Designing a nanobody against a Spirosoma VapC toxin

The target is a VapC family toxin from a type II toxin-antitoxin system of Spirosoma.

Target sequence: MDYILDTQVFIWHAIGDSRLSRRAKQLIESDAVCWISIASIWEMAIKYKLGNLVFAKPFDELIQEQITLYDYKIYPIELRHTFLLSRLEQHHKDPFDRLIIAQSIVDAIPVVSADSAFDLYPVNRIW

The site spans helix residues such as L84, R87, I105 and V106, loop residues such as E89, A108 and P122, and strand residues Y3 and N124.

Starting nanobody: QVQLVESGGGVVQPGRSLRLSCAASGSISSLFLIGWYRQAPGKQRELVASIVIDRDLTNYADSVKGRFTISRDNSKNTMYLQMNSLKPEDTAVYYCYAFEVLPGTGRGGGSKDYWGQGTQVTVSS

The predicted pose of the binder on its target:
Amino acid sequence: MDYILDTQVFIWHAIGDSRLSRRAKQLIESDAVCWISIASIWEMAIKYKLGNLVFAKPFDELIQEQITLYDYKIYPIELRHTFLLSRLEQHHKDPFDRLIIAQSIVDAIPVVSADSAFDLYPVNRIW
Amino acid sequence: QVQLVESGGGVVQPGRSLRLSCAASGSISSLFLIGWYRQAPGKQRELVASIVIDRDLTNYADSVKGRFTISRDNSKNTMYLQMNSLKPEDTAVYYCYAFEVLPGTGRGGGSKDYWGQGTQVTVSS
């Protein structure tokens, strides 16, 4: 079963934050295939450069380590995702989250997220 | 504009099956996504099952996976939800749902949600 993580879920798991739900933690650490959108990596790179995201080690080391350790797959952005995104209602203001929502809708892949605003879209939200 | 009408709800014992139907007033093959939501008393409405039409991709809530099957008949503009091995926690109002992506030639266009009136499913001994 394939799942796509929102950016915050990846971060909370990577830093051991207790706000990560038990269900999300068990899922990431299971045999499930977990995807990280390239949009999440892009968002984190921005936040890291600006000082709004802090890790115990350099960004690229942290990302590569997490991908290897939990066998994350990187979910690419494709034209069909952007075409839907151009038509999505802006119920959610974060543009990176809206792209992840578009990927989830277009490819019928459930999304792991604590944010109930995702429920305003036809996505299967896991938390 | 698309109108959706559900049928097939009822009262059944645990372990039994029901099949819900949803008739659409227009072509379902032109929609982006069709699906079923449910809402139990005092709970949020949740997506149960969906089909992305162009790619024929299905998605299911974890709680129903392996028990429920969504399908469609484009010639009848009807979608279905086959619900097997029903449990008391499946008790809810079930809503037919459609998601339309519009050509978007201006502001205010882009996408629309359509909802049926709901049909009650009650699973009790």

Numbering runs sequentially along each chain, without an antibody scheme. All structures and outcomes here are computed, and none is confirmed by experiment. Every change is in the binder, and each mutant is built on and compared with the template, the best design so far.

1. Q: What does L57Y/P103D/D113E do to the starting design? A: It makes a far poorer predicted binder. In the template, CDR2's L57 rests against target D107, while CDR3's P103 and D113 graze target R87 and L120. The mutant cannot be placed reliably, so its contacts offer no explanation.

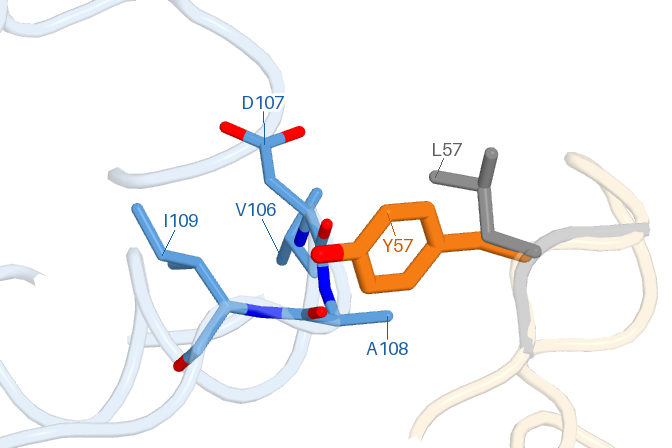
L57Y overlaid on the template's pose near target V106, D107, A108 and I109, with the old side chain gray, the new orange and the target blue. Throughout, dashed lines are the polar contacts of just the one model drawn; the discussion ignores those that don't recur across predictions.

2. Q: How does V52I/L57N/F99Y fare? A: By the model, it is much less likely to bind. Binder V52 skims target I105, V106 and A108, and CDR3's F99 lies against target L84 and P122. A hydroxyl might suit that nonpolar patch badly, but the mutant's position is too uncertain to tell.

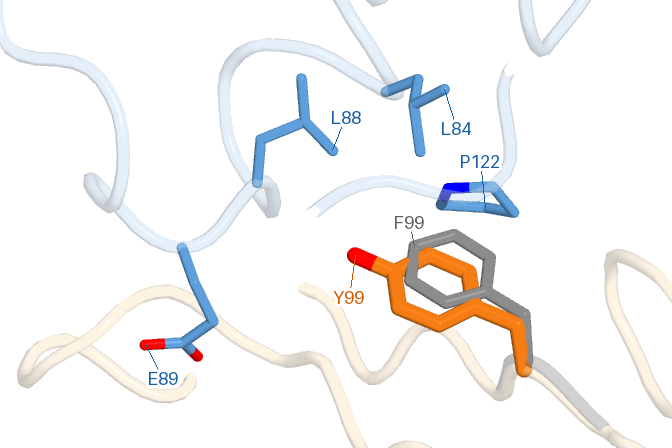
F99Y overlaid on the template's pose, with target L84, L88, E89 and P122.

3. Q: What about L31F/L57A/D113H? A: This is a far better predicted binder and becomes the template. Binder H113 hydrogen-bonds to target E89, plausibly a better partner for histidine than for a like-charged aspartate. The smaller A57 leaves target D107 and just brushes A108, while CDR1 position 31 makes no lasting contact before or after. Binder R55 loses its hydrogen bond to target V106's backbone, and F99 loses target L84. No single change can take the credit.

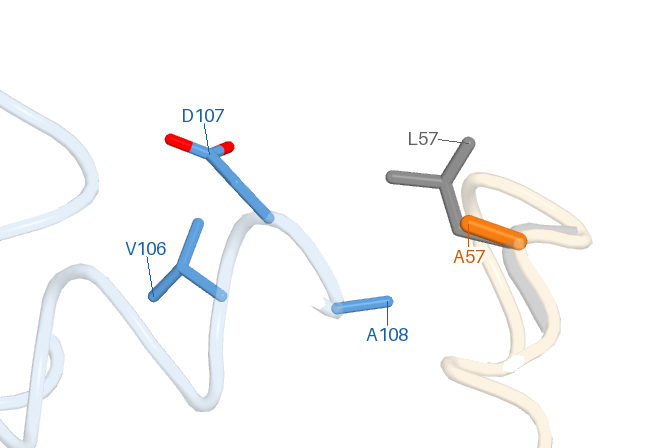
L57A with target V106, D107 and A108.

4. Q: Where does A57T/F99Y/G104A lead? A: To a poorer predicted binder. Binder position 57 still brushes target A108, 99 still meets P122, and 104 still grazes R87. Binder V101 even gains target L84, so the contacts do not explain the decline.

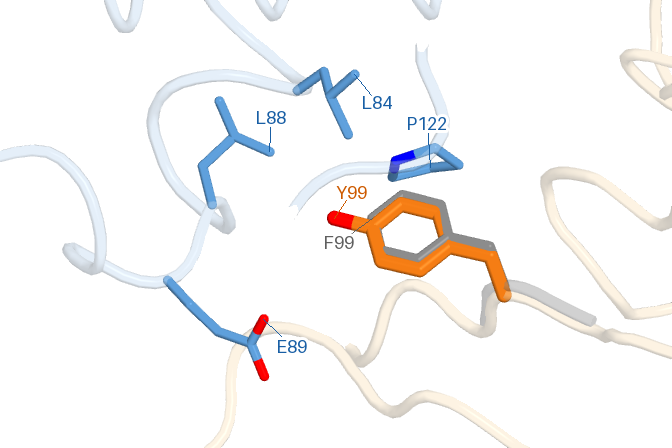
F99Y with target L84, L88, E89 and P122.

5. Q: What follows from F99L/L102Y/G104S? A: Binding becomes far less likely, by the model, and no dependable complex emerges. Leucine removes the ring that binder F99 sets against target P122. Binder L102 hydrogen-bonds to target R87 through its backbone, which tyrosine could in principle also do.

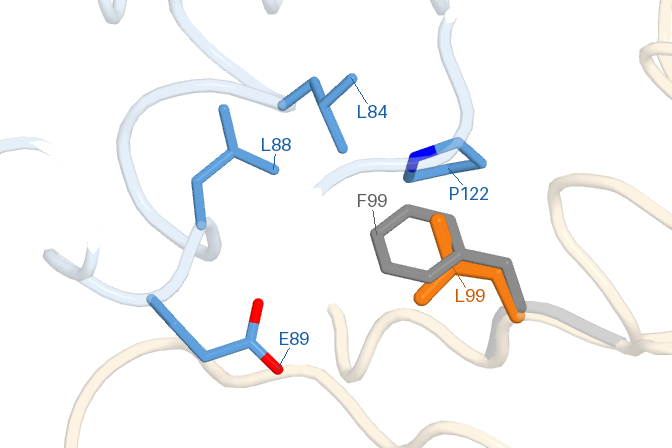
F99L overlaid on the template's pose, with target L84, L88, E89 and P122.

6. Q: How does F32P/L33S/A57V compare? A: It is a much poorer predicted binder, with no trustworthy placement. In CDR1, the template's F32 covers target L84, I105 and V106, and L33 meets P122. Proline and serine would plausibly leave much of this greasy surface uncovered.

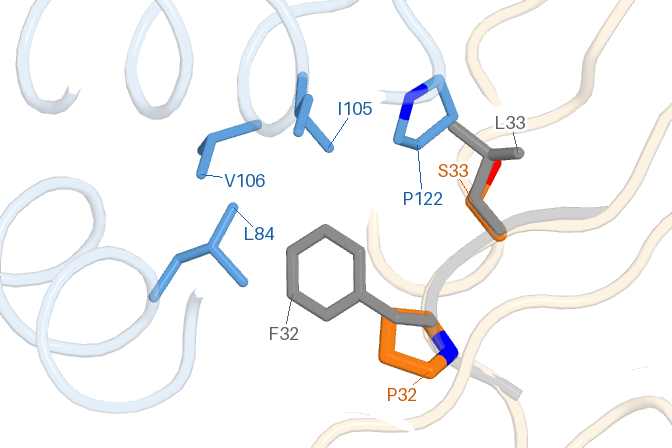
F32P and L33S overlaid on the template's pose, with target L84, I105, V106 and P122.

7. Q: And D54S/L102P/H113D? A: The model finds it far less likely to bind and cannot settle its position. Binder D54 has no regular target partner. Proline at 102 lacks a backbone NH, which may disrupt the bond to target R87, and aspartate at 113 replaces target E89's hydrogen-bond partner with a like charge.

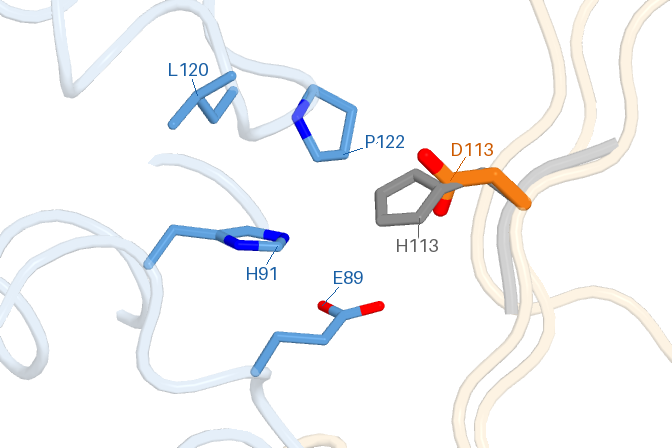
H113D overlaid on the template's pose, with target E89, H91, L120 and P122.

8. Q: What happens with L33S/T58S/L102V? A: The result is a far poorer predicted binder. Binder S33 loses target P122, and V102 only grazes target R87, without the backbone bond. Position 58 in CDR2 still skims target A108, which binder V52 now presses against. Either loss could matter.

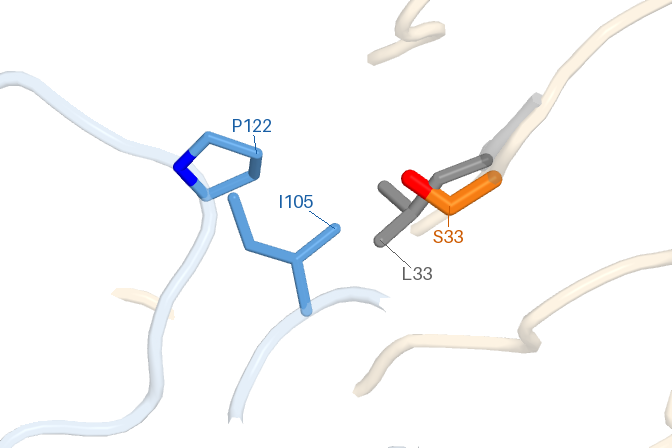
L33S with target I105 and P122.

9. Q: What comes of E100L/G104A/S111V? A: It is more likely to bind, by the model, and becomes the template. In CDR3, S111 hydrogen-bonds to target E89 and the backbone of R87; V111 instead nestles against both residues, perhaps using their nonpolar stretches. Binder position 100 still has no lasting contact, and 104 still grazes R87. Elsewhere, binder F99 regains target L84, H113 leans on E89, and framework D62 hydrogen-bonds to Y3. The gain belongs to the changes jointly.

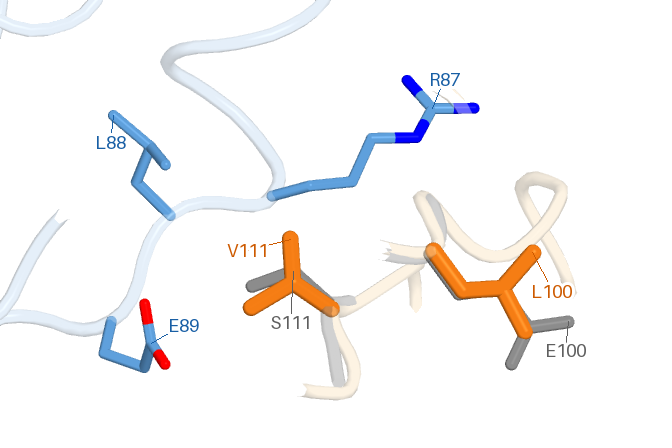
S111V and E100L with target R87, L88 and E89.

10. Q: How does L33F/V52I/T58G turn out? A: Predicted binding is far poorer. Larger side chains might crowd binder position 33 against target P122, or 52 against I105, V106 and A108, while glycine could loosen CDR2. With no reliable structure, these remain guesses.

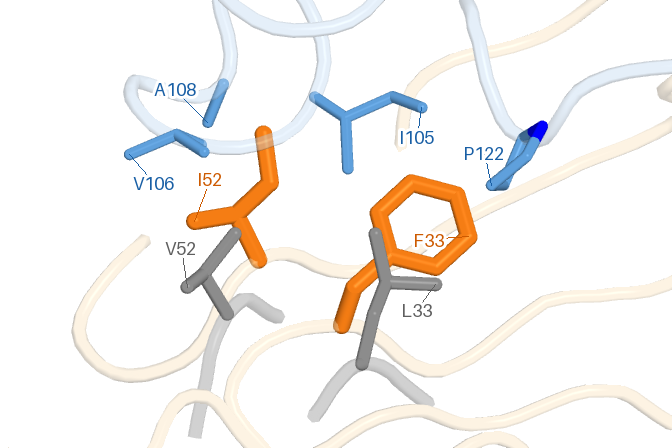
L33F and V52I with target I105, V106, A108 and P122.

11. Q: What does N59L/A104G/G109L bring? A: A mutant much less likely to bind, by the model. The template's N59, in CDR2, sits against target A108, and its A104 and G109 lie at the fringe of target R87. The mutant's placement is uncertain and the cause unclear.

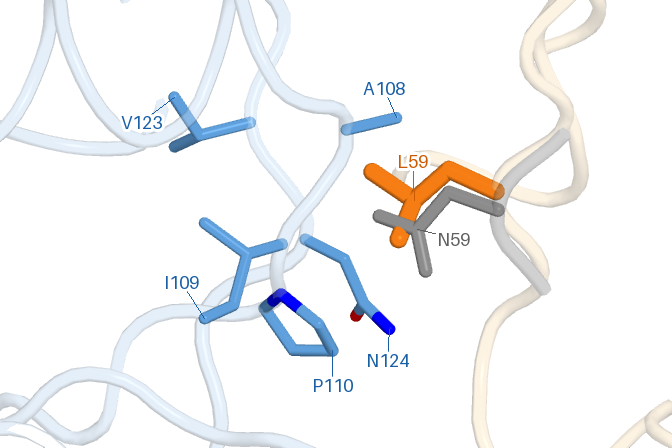
N59L with target A108, I109, P110, V123 and N124.

12. Q: What is the effect of F32L/T58L/V111L? A: It gives a far poorer predicted binder. Binder L32 keeps target L84 but loses I105 and V106, and D62 loses its bond to target Y3. Binder L111 adds target L88, V52 settles against V106 and A108, and L58 still only skims A108. The lost contacts may outweigh those gained.

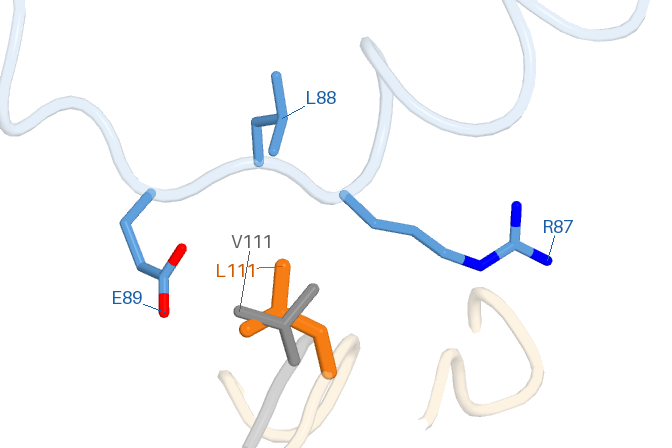
V111L with target R87, L88 and E89.

13. Q: How about P103W/G109D/V111Y? A: By the model, binding is far less likely, and no credible arrangement appears. All these CDR3 positions border target R87, and V111 also meets E89. Large rings may not fit here, or replacing proline and glycine may reshape the loop.

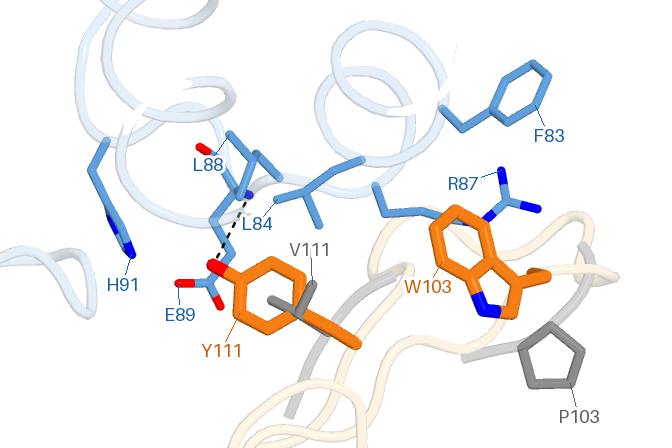
V111Y and P103W with target F83, L84, R87, L88, E89 and H91.

14. Q: Where does F32T/Y97F/G110Y land? A: It is a much poorer predicted binder that cannot be positioned with confidence. Threonine is probably too small to replace binder F32 across target L84, I105 and V106. However, binder Y97 also loses its hydroxyl beside target P122, and position 110 gains bulk near R87.

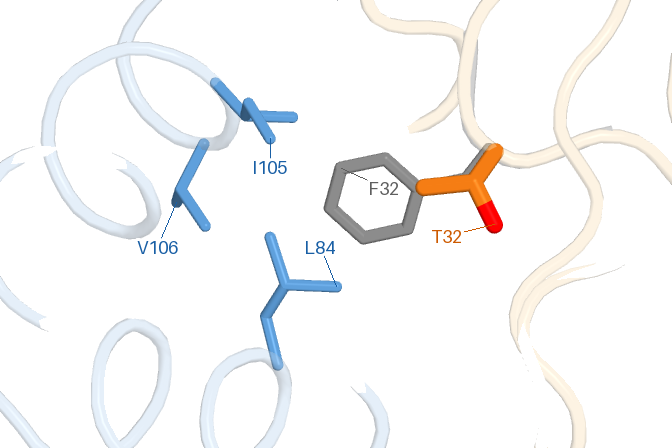
F32T overlaid on the template's pose, with target L84, I105 and V106.

15. Q: What does R55E/L102E/A104D yield? A: A design far less likely to bind, by the model. Binder R55 sits near the like-charged target R80, and positions 102 and 104 near R87, so acids look attractive. Yet E55 might also repel target D107. Without a dependable structure, the contacts cannot decide.

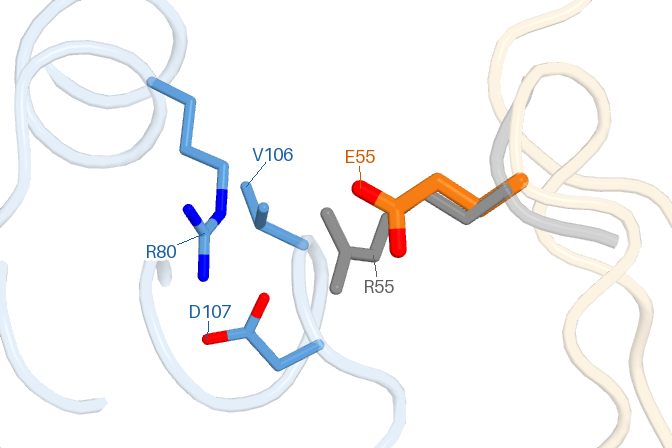
R55E with target R80, V106 and D107.

The best design is mutant 9, a far better predicted binder than the start, with a confidently modelled interface. It carries L31F/L57A/E100L/G104A/S111V/D113H.

Final sequence: QVQLVESGGGVVQPGRSLRLSCAASGSISSFFLIGWYRQAPGKQRELVASIVIDRDATNYADSVKGRFTISRDNSKNTMYLQMNSLKPEDTAVYYCYAFLVLPATGRGGGVKHYWGQGTQVTVSS

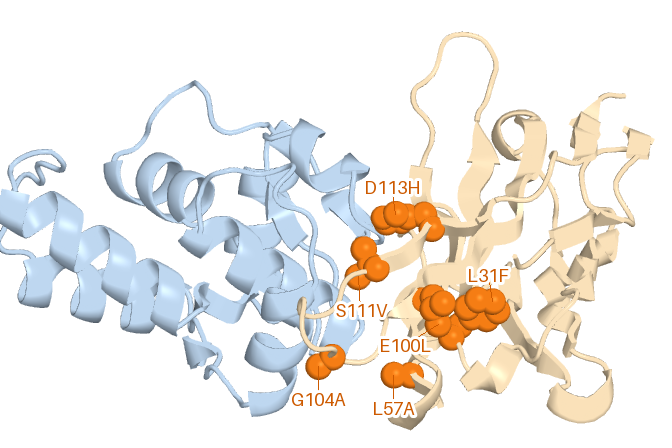
The final complex, with the target pale blue, the binder pale orange and side chains that differ from the start as orange spheres.

What does this target want? The predictions favor nonpolar cover: binder F32 over target L84, I105 and V106, and binder L33, L47, Y97 and F99 around target P122. Along target R87 and E89, they favor compact nonpolar V101 and V111, the backbone bond from L102, and histidine at 113. A small residue at 57 accompanies a large predicted gain. The binder's framework contributes too, with Y60's backbone bonding to target N124 and D62 pairing with R23 and Y3.

The predictions disfavor mutants that shrink binder position 32, replace L33, F99 or L102, or add large rings or acids beside target R87. Because changes always come in groups, each preference is an inference.